Q: The target is a helix-turn-helix protein from an unclassified Pelotomaculum.

Target sequence: MTVIELCRRAKGLSGVQLAKNLNLSRVVVSKIETGHKTWPRLRRDVSEALGVNEDVLFDETGRARVVPESELLKLLITKVN

Starting minibinder: QSEEREELLKKIREIIDDVIETSDDEEFTEALRMLFRYIKQVKDVEDLKEALEFLKDFIEDYKANQ

Predicted structure:
């Protein structure tokens, strides 16, 4: 799971809804979310759509950051409290 | 830079049009049309070169999964 997908789900947005907000197809959003290299305007638009800083969402090569499984488990455990 | 931008957009459009003419997948062809409209907003030539690379990867991934 990428940080983009996690943040999108945390806002209660479907992939289709995010795609609509970006004026892109869901298929293209899927490629962004799964680590295709992006360009600056696209990264800015995704950041604004999610309300999350680009550096949190994308790595230094412009690809979606992957959330380690251990971090996902920590978030699930702490969220209950 | 304006002429280089227009040449890149022409190349991007030609790639998209070729795929649309040879594909019967309406979801995929609509995805390409929407992607082109989005790419047309890009002003910077270096960003358009990166968008072209995204486009090529997108098409190649699609063909590999057919």

A: All structures here, and all judgments of whether binding rises, falls or holds, are computed rather than measured.

Q: Binder Ala31 grazes target Ser25 and Val28, and binder Asp57 grazes target His36. Is binding preserved, improved or reduced with leucine in place of Ala31 and threonine in place of Asp57?

A: Greatly reduced, by prediction. No reliable complex emerges. Leucine may crowd a tight spot, but neither mutation is tested alone.

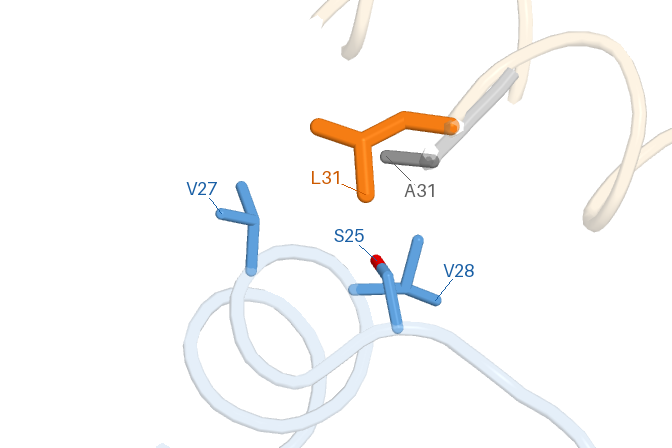
Leucine in place of Ala31 near target Ser25, Val27 and Val28, with the old side chain gray, the new one orange and target residues blue. Here and below, any dashes link polar atoms that lie close in one sampled model; the text counts only contacts that most of the models share.

Q: Binder Glu50 lightly touches target Thr38, Trp39 and Pro40. Is glutamine in its place worth it?

A: Probably, yes. A gain in binding is predicted. Gln50 packs against target Trp39, perhaps because a neutral amide lies beside the ring more comfortably than a charged carboxylate. This variant becomes the parent sequence.

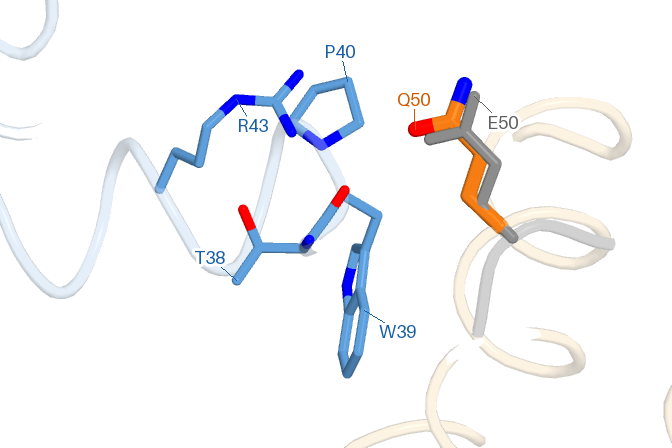
Glutamine in place of Glu50, with target Thr38, Trp39 and Pro40.

Q: Binder Ala51 rests on target Trp39, while binder Asp61 forms a salt bridge with target Lys31 and a hydrogen bond with His36. Does isoleucine in place of Ala51, with histidine in place of Asp61, improve on the parent sequence?

A: No, it's a large predicted step backward, with no dependable placement. Added bulk beside the tryptophan or the lost negative charge could be responsible.

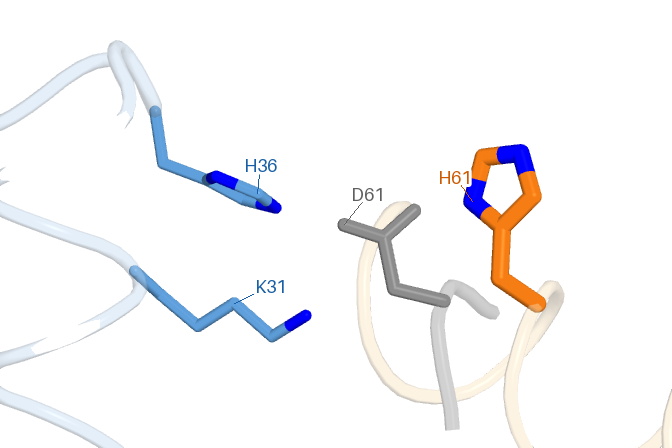
Histidine in place of Asp61, overlaid on the parent's pose, with target Lys31 and His36.

Q: Binder Phe54 nestles among target Val28, Ile32, His36 and Trp39. Should tyrosine in its place, with leucine in place of the salt-bridging Asp61, go into affinity maturation?

A: No; the pair seems to undermine modelled binding severely, and the binder's position becomes uncertain. It adds a hydroxyl at a largely nonpolar site and removes the charge facing target Lys31; either might hurt.

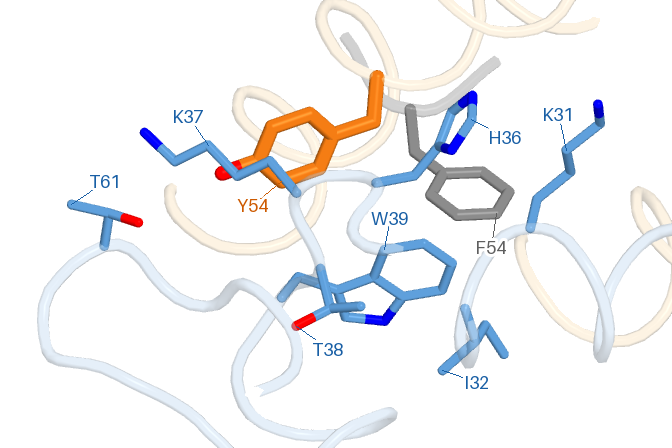
Tyrosine in place of Phe54, overlaid on the parent's pose, with target Ile32, His36 and Trp39.

Q: Binder Gln41 hydrogen-bonds to target Arg41. What would you anticipate from asparagine in its place, again with tyrosine in place of Phe54?

A: A steep predicted decline, without a convincing complex. Suspicion falls on the tyrosine common to both variants, though the shorter asparagine could also fail to reach the arginine.

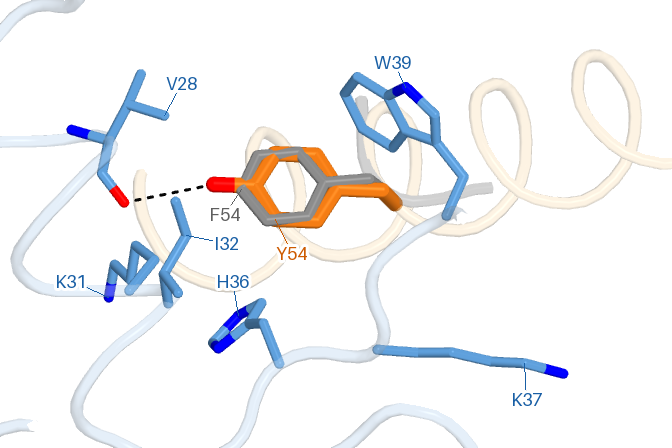
Tyrosine in place of Phe54, with target Val28, Ile32, His36 and Trp39.

Q: Binder Met34 lies against target Leu24 and Ser25. How does binding respond to histidine in its place?

A: It is predicted to drop sharply. His34 only brushes target Asn23, Leu24 and Ser25. A rigid, polar ring probably cannot mold to this surface as flexible, nonpolar methionine does.

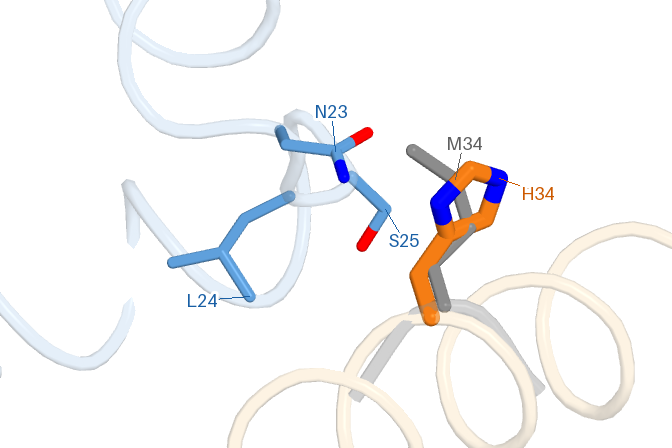
Histidine in place of Met34, with target Asn23, Leu24 and Ser25.

Q: Is methionine in place of binder Phe54, the ring between target Val28 and Trp39, worth it?

A: Probably not; binding is predicted to fall a long way, and no trustworthy arrangement is found. This single mutation suggests that being hydrophobic is not enough here: the site seems to need phenylalanine's flat shape.

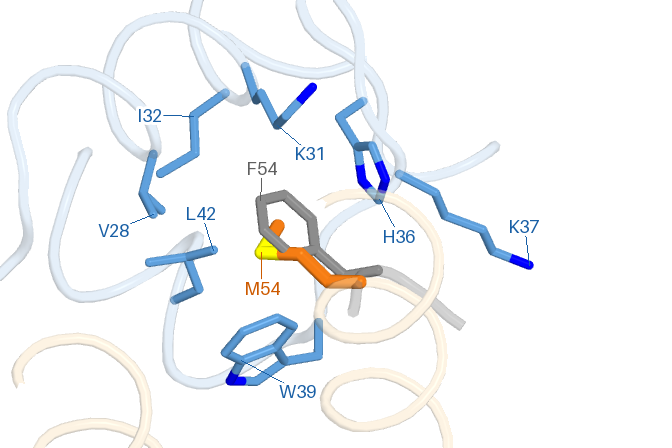
Methionine in place of Phe54, with target Val28, Ile32, His36 and Trp39.

Q: Binder Ile39 packs against target Trp39. Is leucine in its place an improvement over the parent sequence?

A: Yes, a predicted improvement, and it is carried forward. Leu39 keeps that contact, and binder Leu35 and Asp47 now meet the tryptophan too. Binder Tyr38 leaves target Leu42, and binder Gln41 switches to a backbone hydrogen bond with target Arg41. Moving the side chain's branch point outward may let the helices settle more closely around the ring.

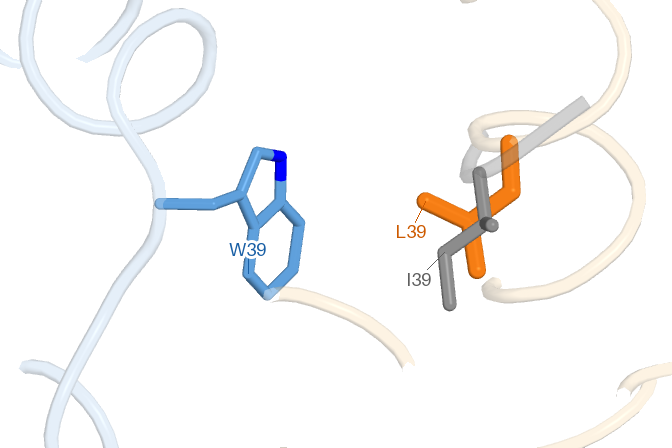
Leucine in place of Ile39, with target Trp39.

Q: Should tyrosine in place of binder Asp61, which pairs with target Lys31, go into affinity maturation?

A: No; it seems to weaken predicted binding. Tyr61 packs against the lysine, but that apparently cannot make up for the lost salt bridge.

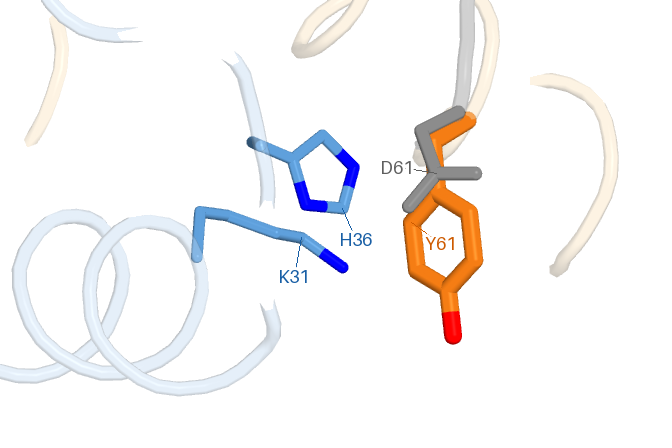
Tyrosine in place of Asp61, with target Lys31 and His36.

Q: Binder Asp47 contacts target Trp39, Pro40 and Arg41, hydrogen-bonding to the arginine's backbone, and binder Ala51 also touches the tryptophan. What would methionine in place of Asp47 and tyrosine in place of Ala51 do?

A: A large decline is expected, with no well-defined complex. Methionine cannot reproduce aspartate's hydrogen bond, and tyrosine may not fit, but their effects cannot be separated.

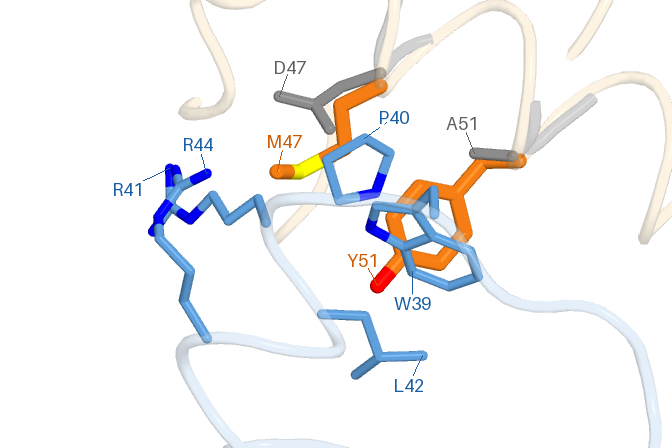
Methionine in place of Asp47 and tyrosine in place of Ala51, overlaid on the parent's pose, with target Trp39, Pro40 and Arg41.

Q: What happens to binding with glycine in place of binder Met34, which covers target Leu24 and Ser25?

A: It is reduced in the prediction, though less drastically than with histidine. Gly34 makes no lasting target contact. Both results fit a need for methionine's packing, and glycine may also loosen the helix.

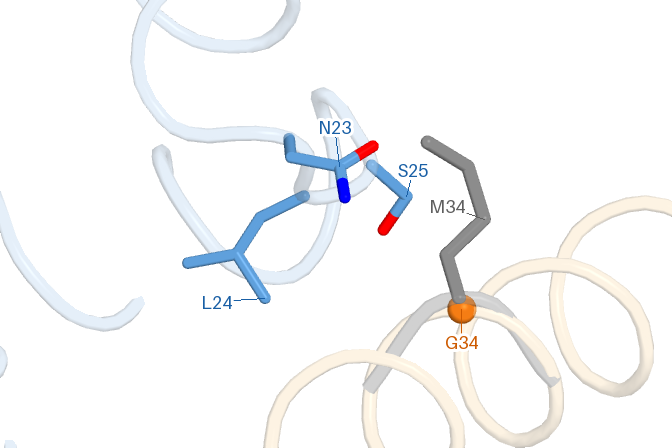
Glycine in place of Met34, with target Asn23, Leu24 and Ser25.

Q: Is phenylalanine in place of binder Asp47, which sits against target Trp39, Pro40 and Arg41, worth it?

A: Probably not; a major loss of binding is predicted, and the binder has no clear placement. Like methionine, phenylalanine is larger and nonpolar, so the hydrogen bond to the target backbone or a compact fit probably matters.

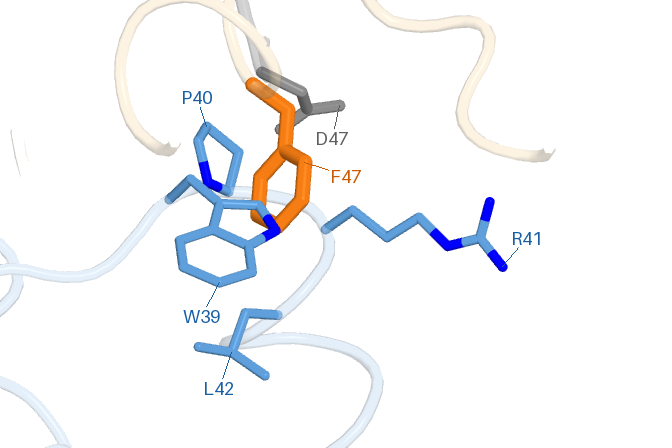
Phenylalanine in place of Asp47, overlaid on the parent's pose, with target Trp39, Pro40 and Arg41.

Q: Binder Asp24, in a loop, has no persistent target contact. Does threonine in its place beat the parent sequence?

A: No, it's predicted to be on par. Thr24 also stays clear of the target, which likely explains the tolerance. The parent sequence is kept.

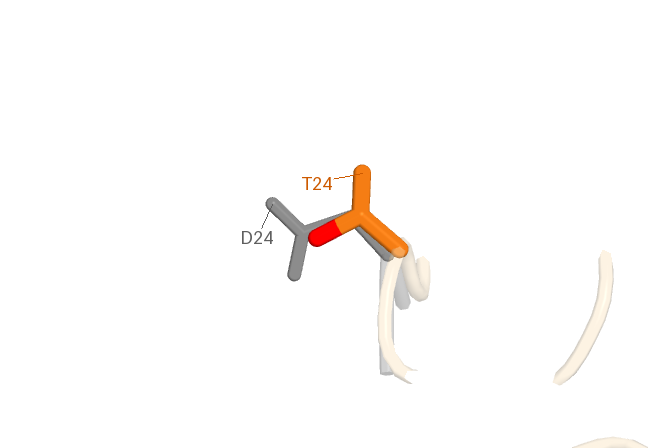
Threonine in place of Asp24, with no target residue close enough to draw.

Q: Binder Ala31 skims target Ser25, Val27 and Val28, while binder Glu53 makes no consistent contact. Should arginine in place of Ala31 and glutamine in place of Glu53 go into affinity maturation?

A: No; they seem to damage predicted binding badly, leaving no credible complex. Both variants that enlarge Ala31 fare poorly, hinting at limited room, although each carries a second mutation.

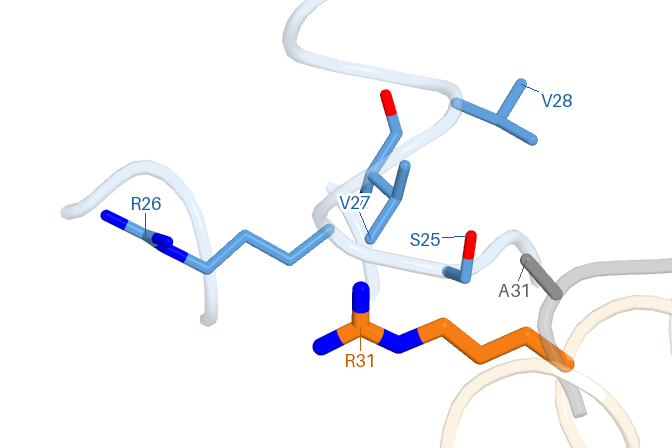
Arginine in place of Ala31, overlaid on the parent's pose, with target Ser25, Val27 and Val28.

Q: What would you anticipate from phenylalanine in place of binder Leu39, which leans on target Trp39?

A: A predicted decline. Phe39 still meets the tryptophan. Binder Tyr38 regains target Leu42 and binder Gln41 its earlier hydrogen bond, but binder Asp47 stops packing against target Arg41. The contacts don't clearly explain the result; leucine may simply fit better than either isoleucine or a ring.

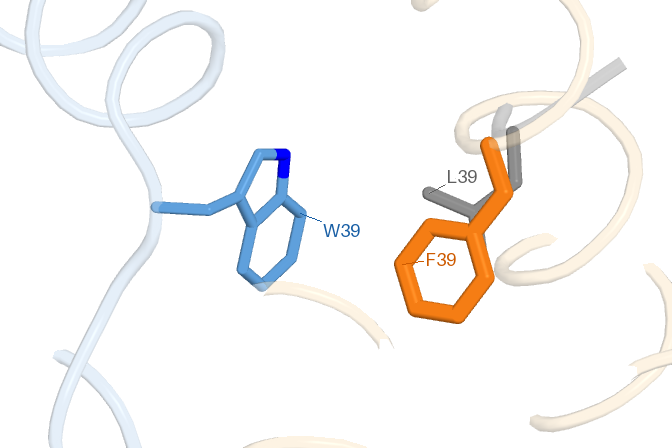
Phenylalanine in place of Leu39, with target Trp39.

Q: Binder Tyr38 packs against target Leu24 and Trp39 and hydrogen-bonds to Asp45; binder Gln41 has a backbone hydrogen bond with target Arg41. How does binding fare with arginine in place of Tyr38 and tryptophan in place of Gln41?

A: It is heavily reduced in the prediction, and the docking is unreliable. Losing tyrosine's ring, placing a positive charge near target Arg41 or adding tryptophan's bulk could each contribute.

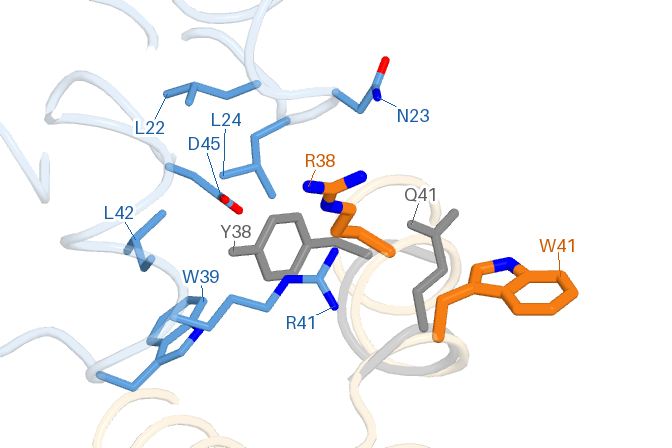
Arginine in place of Tyr38 and tryptophan in place of Gln41, overlaid on the parent's pose, with target Leu24, Trp39, Arg41 and Asp45.

Q: Binder Val42, in a loop, packs against target Arg41, and binder Asp61 pairs with target Lys31. Are serine in place of Val42 and glutamate in place of Asp61 worth it?

A: Probably, yes. Binding is predicted to rise, and both are kept. Glu61 holds the salt bridge and restores the hydrogen bond to target His36, plausibly through its longer reach. Ser42 only grazes target Arg41, while binder Tyr38 gains packing with target Arg41 and Leu42 and replaces binder Gln41 in a backbone hydrogen bond with that arginine. Neither mutation can be credited alone.

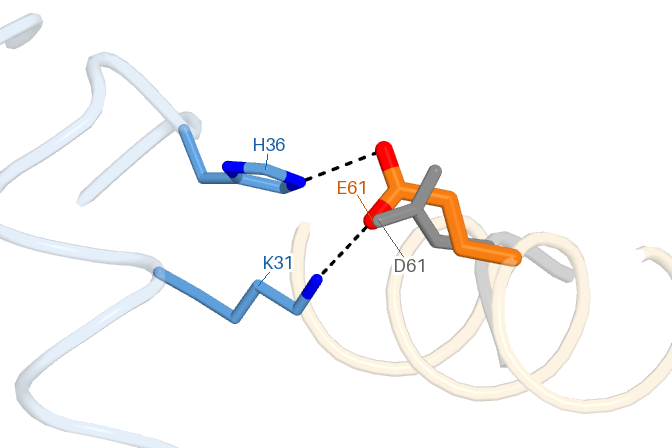
Glutamate in place of Asp61, with target Lys31 and His36.

Q: Which design is best overall?

A: That last variant, carrying Leu39, Ser42, Gln50 and Glu61. It is predicted to bind far better than the starting design, with a confidently modelled interface.

Final sequence: QSEEREELLKKIREIIDDVIETSDDEEFTEALRMLFRYLKQSKDVEDLKQALEFLKDFIEEYKANQ

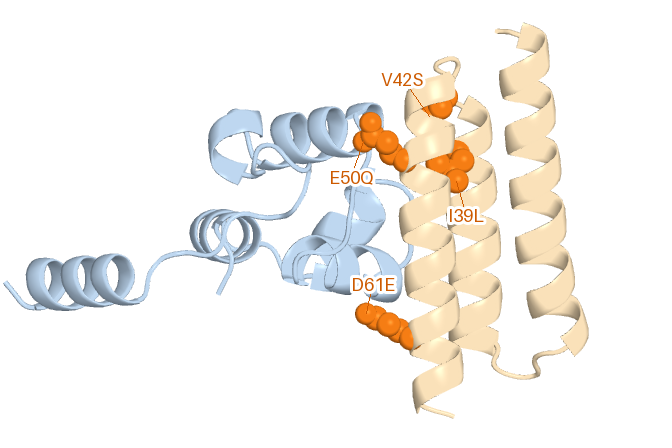
The final complex, with the target pale blue, the binder pale orange and side chains that differ from the start as orange spheres.

Q: What does this target want from a binder?

A: The predictions favor a close fit around target Trp39, supplied by binder Leu35, Tyr38, Leu39, Asp47, Gln50, Ala51 and Phe54. Leucine suits position 39, neutral glutamine position 50 and phenylalanine position 54. Binder Met34 provides flexible, nonpolar cover for target Leu24, while binder Glu27 and Phe58 pack against target Val27, untested by mutation.

They also favor polar anchors: binder Asp47 at the backbone of target Arg41, binder Tyr38 at target Asp45, and an acidic side chain at binder position 61 facing target Lys31 and His36.

They argue against replacing Met34 or Phe54, putting large nonpolar groups at position 47, placing an aromatic ring at position 39, or removing the charge at position 61. Enlarging Ala31 or Ala51 also looks risky, though that evidence comes only from paired mutations.